Target, a phage protein: MELNLKERAIIIYNLLWKYDSYVNLQTKESIKQKVDFTEEELEGISQYTGVDGNIYTQFSGALDLETTQNYEFTENEIIYLADKIMVLNATNRLNDEGMSMYAKIENIYSQIQAEKGFTKIGPWQYANAKELNNNYYNG

Starting binder, a 90-residue minibinder: GEEELLALMLEIFKHSSKKTKEKYVEIAKKNPDIMDILSKMYKLKDSDDPKDKEEYAKSNDELVQALGEAAGQDVKPYPMGMGEDSPDYN

Folding the sequences together gives this model.
């Protein structure tokens, strides 16, 4: 997955949740090790609380915000990211970089499902021919 | 005094790295305009008057922009957290 610094910040600050299942916390830590900021990048990043209670991020003008690097995620890491980006979408918390992340995650997620022989039956919804009525949302 | 104004600033930036917070303290101490913004915010922070809350919000934006510019940072607000609805990160 090709990610710039702003997209890595979306993952780190919005998708790597503090509280989760044991398995999800392990997956989160594996993702964090891959995308985490360097010390040099952290020196150029600040976060502040707005009066609306939201946390905002600023980047130093010295930082390269736009150049992408390739990050390889396992299937379980893509499933994790997909579950979390769907929550941001459902709660109206996507910004422009969040929209970019949503599209990138959905594309890889759909490829993984297609490789397993699953048919898309709706947004983020997949079934095989035997299991069209099974548990996709009964999590 | 200066201590209370710096404490207000550090509460606003509490989720930032230690290095960033230390840098902002040094910037604020050297910049009377930043200290003036903090002084205004400190006087307004406990008011229930809608006009004072609006002025506090404008001053918060001014503070963030002034600190970002002095530190050589782009001043673009990116909502990067879900606030208190997602207790994921500090």
């Amino acid at each position: 997955m090709e990610l710039n610094l702003k997209e890595r910040a979306i993952i780190i600050y919005n998708l790597l949740w503090k509280y989760d299942s044991y398995v999800n916390l392990q997956t989160k830590e594996s993702i964090k090790q891959k995308v985490d900021f360097t010390e040099e990048e952290l020196e150029g990043i600040s976060q502040y609380t707005g009066v609306d209670g939201n946390i905002y991020t600023q980047f130093s003008g010295a930082l390269d915000l736009e150049t992408t690097q390739n990050y390889e995620f396992t299937e379980n890491e893509i499933i994790y990211l997909a579950d979390k980006i769907m929550v941001l979408n459902a709660t109206n918390r996507l910004n422009d970089e969040g929209m970019s992340m949503y599209a990138k995650i959905e594309n890889i997620y759909s490829q993984i499902q297609a490789e397993k022989g699953f048919t898309k039956i709706g947004p983020w919804q997949y079934a095989n021919a035997k299991e069209l009525n099974n548990n996709y949302y009964n999590g | 005094g200066e201590e209370e104004l710096l404490a207000l600033m550090l509460e606003i930036f509490k989720h930032s790295s230690k290095k960033t917070k230390e840098k902002y303290v040094e910037i604020a101490k050297k910049n009377p305009d930043i200290m003036d913004i903090l002084s205004k915010m400190y006087k307004l922070k406990d008011s229930d008057d809608p006009k004072d809350k609006e002025e506090y919000a404008k001053s918060n934006d001014e503070l963030v922009q002034a600190l970002g510019e002095a530190a050589g940072q782009d001043v673009k607000p990116y909502p990067m957290g879900m606030g208190e609805d997602s207790p994921d990160y500090n």

The site centred on the target's strands I45–G50 and I55–F59, with neighbouring loops and helices. The binder's first two helices and their connecting loop ran along target E43–T49, helix 4 met target Y48 and V51, and a long C-terminal loop reached target A9, I10 and Y13. All structures and binding effects here were computed, not measured. Each round altered the best design so far, called the template.

## Round 1

D74->Y and D88->P changed loop residues that grazed target F59–G61 and K18, respectively. With both, the predicted association seemed to hold, and the template stayed. Y74 remained peripheral and P88 rested on target W17, apparently to little net effect.

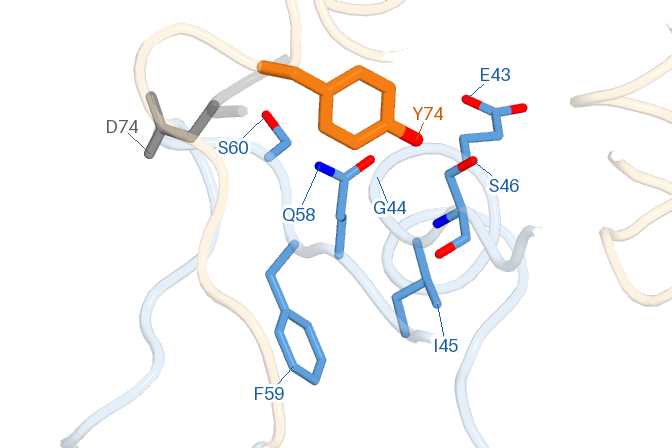
D74->Y near target Q58, F59 and S60, old binder overlaid on the new pose, with the old side chain gray, the new orange and target residues blue. Only one of the repeated predictions is pictured each time, with dashes for its possible hydrogen bonds; a bond that most other predictions lack is treated as absent in the text.

## Round 2

F13->Y added a hydroxyl to a helix 1 ring that lay against target Y48. Binding was expected to be stronger, and this variant became the template. The tyrosine kept the same packing partner, so the contacts did not explain the gain.

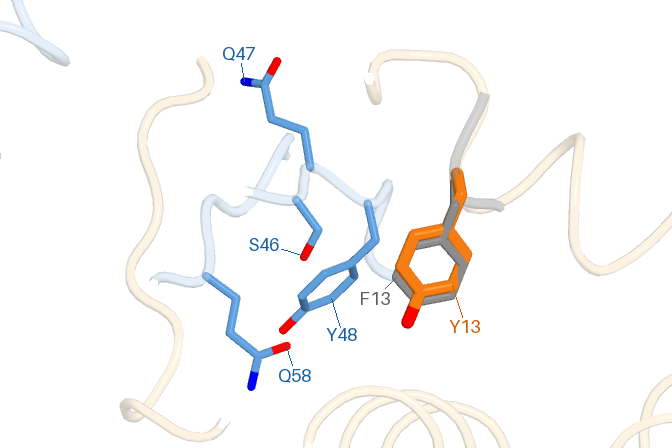
F13->Y beside target S46, Q47 and Y48.

## Round 3

S16->L and M80->L altered two loops. S16 had hydrogen-bonded to the target's Q47 backbone, while M80 nestled among target A9, I10, Y13 and T57. Together they sharply reduced predicted binding. No reliable pose emerged, and this round could not separate their effects.

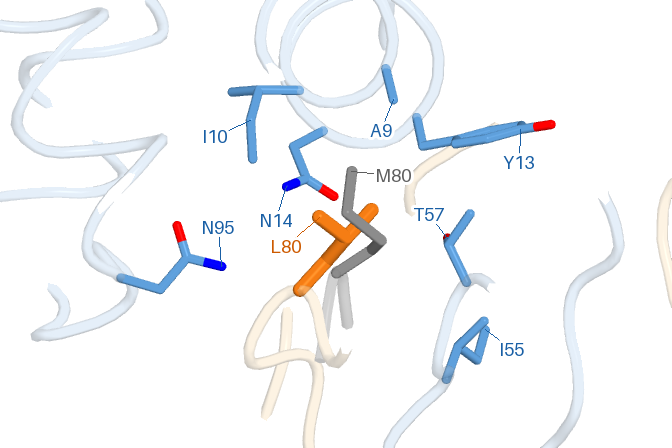
M80->L among target A9, I10, Y13 and T57.

## Round 4

I12->Y replaced a helix 1 residue whose backbone paired with that of target T49. With it, the binder was predicted to underperform the template. Y12 kept the bond and leaned on T49, but binder A57 lost target V51, suggesting that the ring disturbed the neighbouring fit.

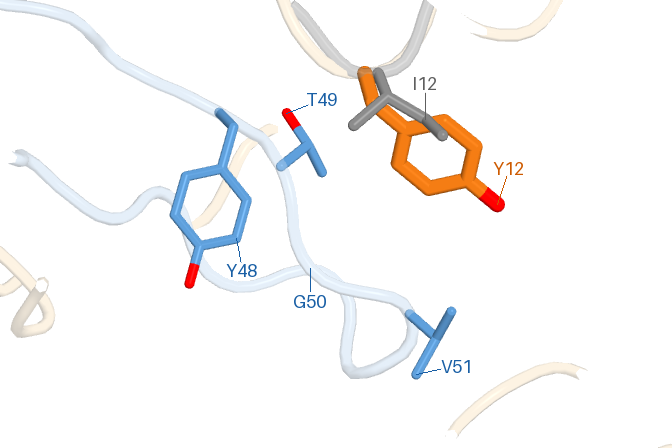
I12->Y beside target Y48–V51.

## Round 5

K23->L changed a helix 2 residue in marginal contact with target E43. The modelled association seemed to deteriorate. Leucine found no lasting partner, and probably gave up a useful positive charge near the glutamate.

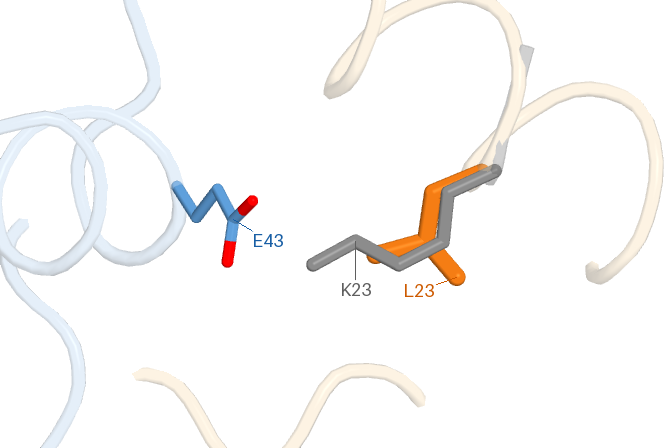
K23->L near target E43.

## Round 6

K14->N and P87->D changed a loop lysine with no stable target contact and a loop proline resting on target W17. Binding was expected to be weaker than the template's. Neither new residue engaged the target, and binder M80 lost its backbone bond to target N14. Both substitutions made the binder more negative, but either could have been responsible.

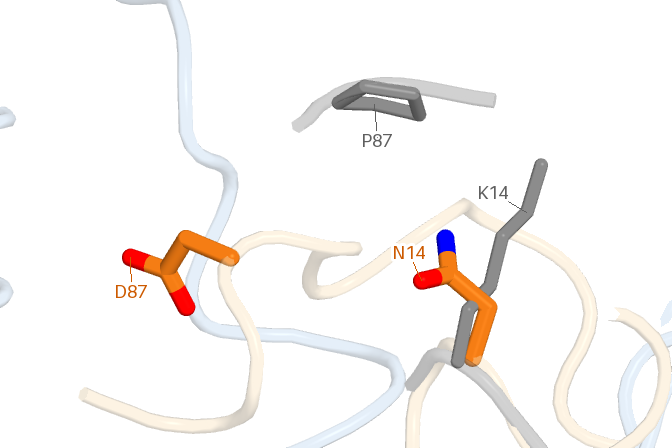
P87->D and K14->N, old binder overlaid on the new pose, with no target residue close enough to draw.

## Round 7

M82->I and Y89->R altered the C-terminal loop, where M82 touched target R93 and Y89 touched target Y13. The pair left predicted binding about the same and was not kept. I82 contacted target N14 instead, while R89 stayed on target Y13 and hydrogen-bonded to its backbone and to target Q47. The loop seemed able to trade partners without benefit.

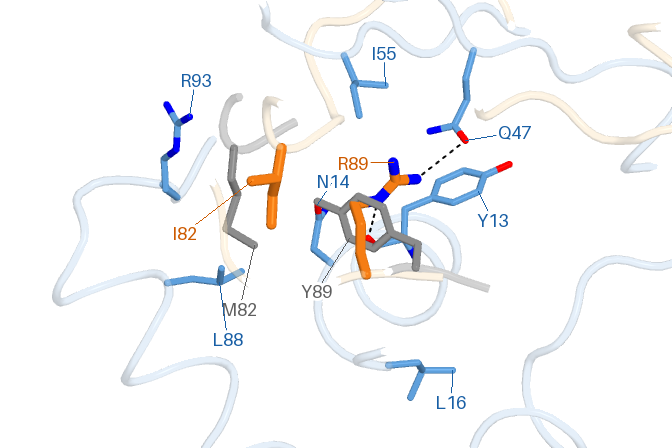
Y89->R and M82->I, with target Y13, N14, Q47 and R93.

## Round 8

Y13->V removed the binder's ring from against target Y48. With valine there, the binder was predicted to fall far short of the template. The model found no dependable pose. Since phenylalanine and tyrosine both reached Y48, short, branched valine was probably unable to supply the broad face needed.

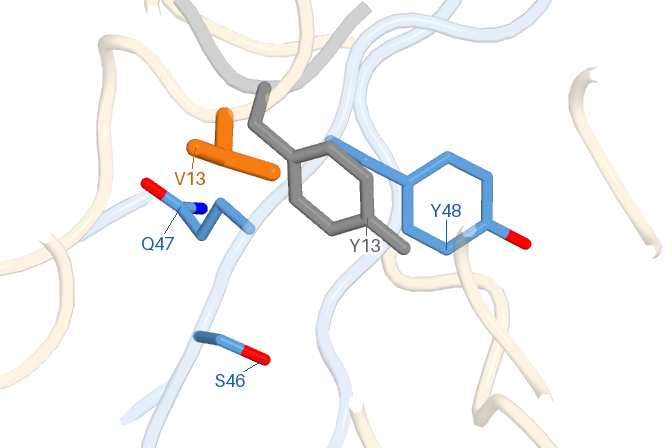
Y13->V beside target S46, Q47 and Y48.

## Round 9

P87->A trimmed the loop proline lying on target W17. The computed association seemed to hold, and the template was unchanged. Alanine only brushed target I12, Y13 and L16, while binder M80 and M82 picked up contacts. The proline thus appeared dispensable, and its loss alone was unlikely to explain round 6.

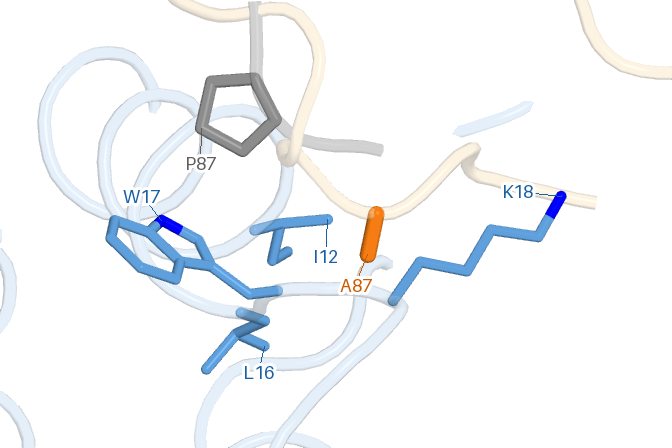
P87->A near target I12, L16, W17 and K18, old binder overlaid on the new pose.

## Round 10

K30->E changed a helix 2 residue with no persistent target contact, and V75->P a loop residue that skimmed target Q58. Binding was expected to be much stronger, and both entered the template. P75 made a backbone hydrogen bond to Q58, and binder Q73 gained bonds to the target's Q58 and S60 backbone. Proline restricts backbone rotation and may have set the loop against this strand. E30 stayed clear of the target, but its share of the gain was never isolated.

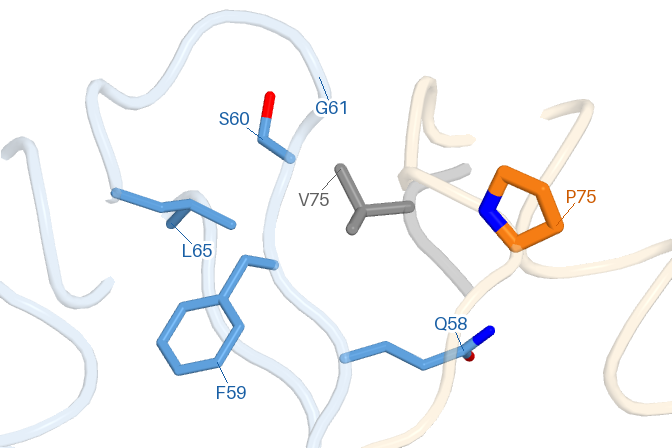
V75->P beside target Q58–G61 and L65.

## Round 11

G81->H added a side chain where the binder's loop backbone bonded to target N14. This did not appreciably alter predicted binding and was not carried forward. Histidine lay against target Y13 and I55 and hydrogen-bonded to target Q47. Backbone pairings from binder M80 to target I55 and binder D85 to target K18 disappeared, perhaps cancelling the gains.

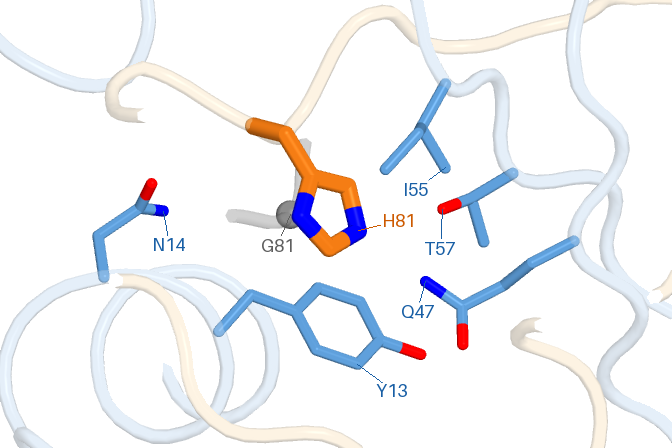
G81->H among target Y13, N14, Q47 and I55.

## Round 12

N60->L changed a helix 4 residue against target V51, and E84->K a loop residue whose backbone bonded to target K18. With both, the binder was predicted to track the template closely, so neither was adopted. L60 met target G50, and K84 hardly reached target G53. Binder D85 and D88 lost their links to K18, which suggested those were not essential.

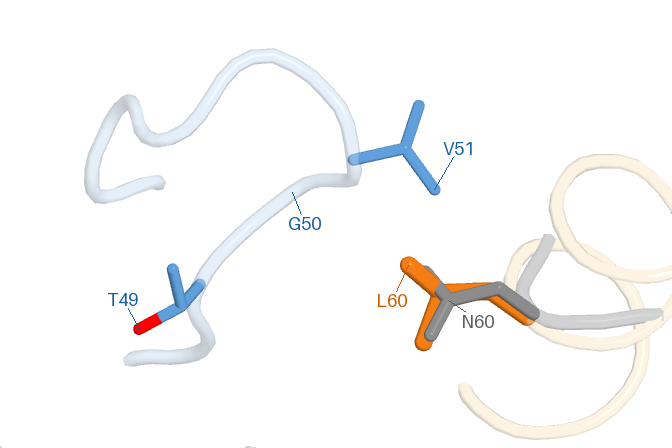
N60->L beside target T49, G50 and V51.

## Round 13

I12->L changed the residue paired with the target's T49 backbone, and M80->F the one seated among target K6, A9, I10, T57 and E97. The predicted association seemed to deteriorate. L12 kept its backbone bond. F80 retained the packing and added target F59, but exchanged backbone bonds with target Q47 and I55 for one with N14. The rigid ring may have displaced the loop, although leucine could also have been the cause.

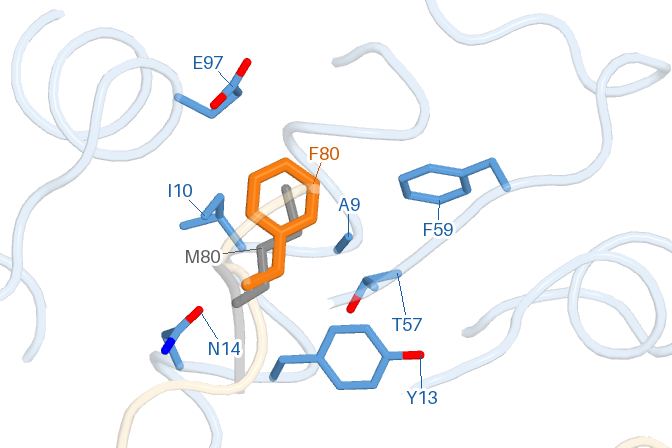
M80->F among target A9, I10, T57, F59 and E97.

## Round 14

S16->L, this time alone, removed the hydroxyl bonded to the target's Q47 backbone. Binding was expected to be far weaker than the template's. No credible pose remained. Leucine is bulkier and cannot make that side-chain bond, and it may have sufficed to cause the loss in round 3.

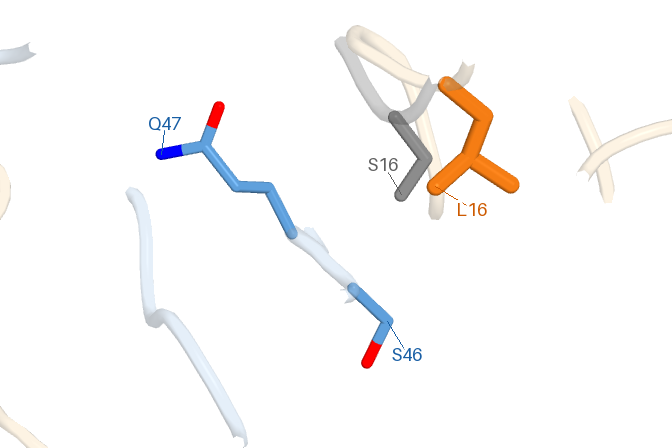
S16->L beside target S46 and Q47, with the variant overlaid on the earlier design's pose.

## Round 15

I12->K and S16->T changed the residues bonded to the target's backbone at T49 and Q47. The pair greatly reduced predicted binding. Both bonds survived and T16 pressed against target S46, but binder T20 lost target I45 and S46, and binder K23 lost its bond to target E43. Threonine's extra methyl may have shifted helix 2, though the lysine's effect could not be separated.

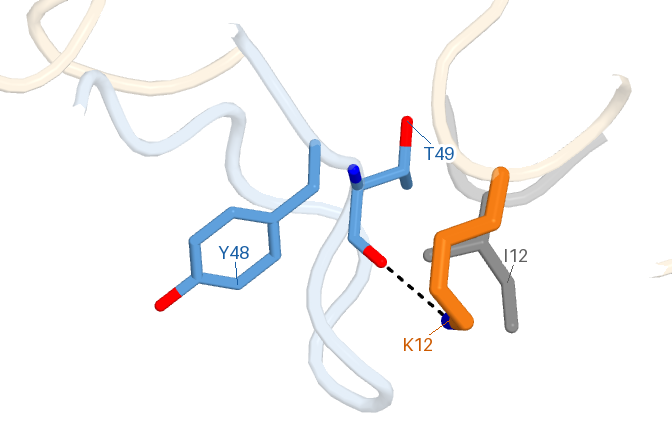
I12->K beside target Y48 and T49.

## Round 16

S17->R enlarged a loop residue lying against target L42. With arginine included, the binder was predicted to trail the template by a wide margin. R17 kept L42 and formed a salt bridge with target E39, yet binder K19, T20 and K23 all lost contacts with target E43 or I45. The long side chain probably pushed helix 2 out of position.

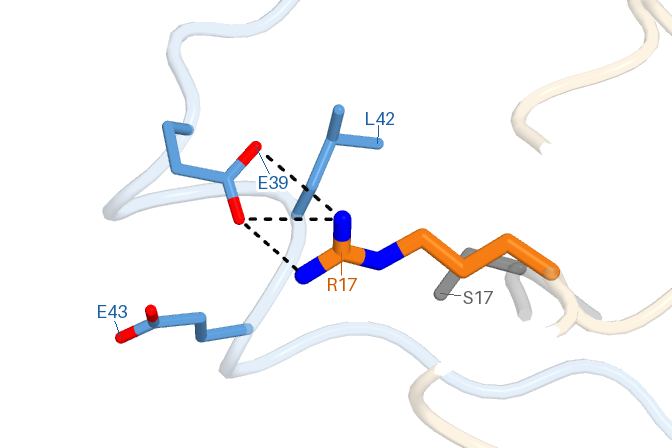
S17->R with target E39, L42 and E43.

## Round 17

S16->L was combined with S86->W, which replaced a loop serine that touched target Y13 and bonded to its backbone. The modelled association seemed to deteriorate severely. Again there was no trustworthy pose. Because S16->L had done the same alone, little could be learned about the tryptophan.

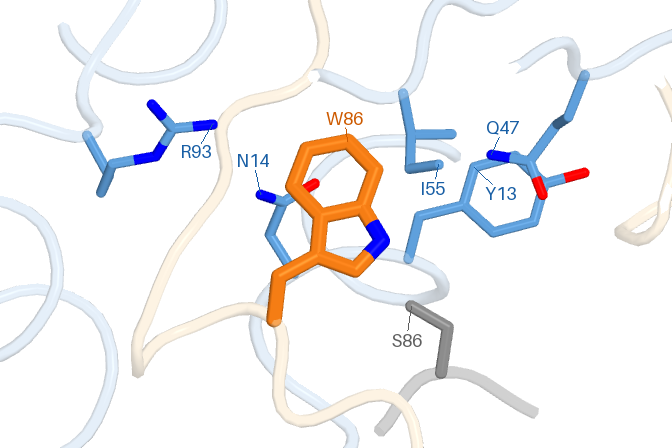
S86->W near target Y13, N14, Q47 and I55, with the variant overlaid on the earlier design's pose.

## What the target favoured

The best design came from round 10 and carried F13->Y, K30->E and V75->P. It was predicted to bind far better than the start, with a confidently modelled interface.

Final binder: GEEELLALMLEIYKHSSKKTKEKYVEIAKENPDIMDILSKMYKLKDSDDPKDKEEYAKSNDELVQALGEAAGQDPKPYPMGMGEDSPDYN

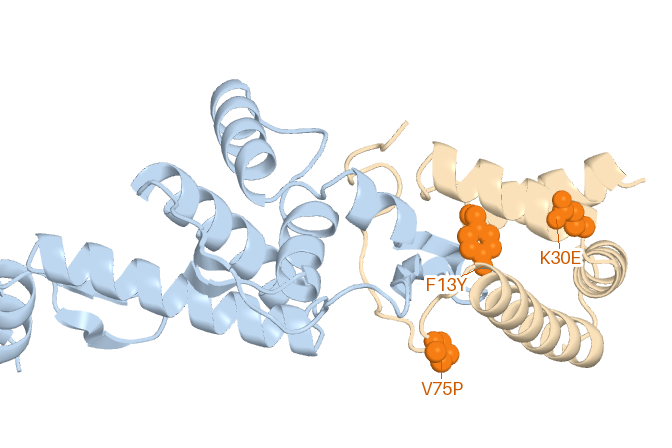
The final complex, target pale blue and binder pale orange, with side chains that differ from the start as orange spheres.

The predictions favoured a close fit along target E43–T49. On the binder, that meant an aromatic ring at 13, preferably tyrosine, against target Y48, small serines at 16 and 17, and lysine at 23 near target E43. Isoleucine remained the choice at 12, although only tyrosine was tested there alone.

Along the target's I55–F59 strand, they favoured a loop with backbone hydrogen bonds, with P75 beside target Q58 (tested only together with E30) and flexible, hydrophobic M80 against target A9, I10 and T57. Changes at binder positions 60, 74, 81, 82, 84, 88 and 89, mostly made in pairs, and alanine at 87 were tolerated without predicted gain.

The substitutions to avoid were added bulk at 16 or 17, loss of the ring at 13, and loss of the lysine at 23. Even a new salt bridge did not improve predicted binding when it came at the expense of helix 2's contacts with the target.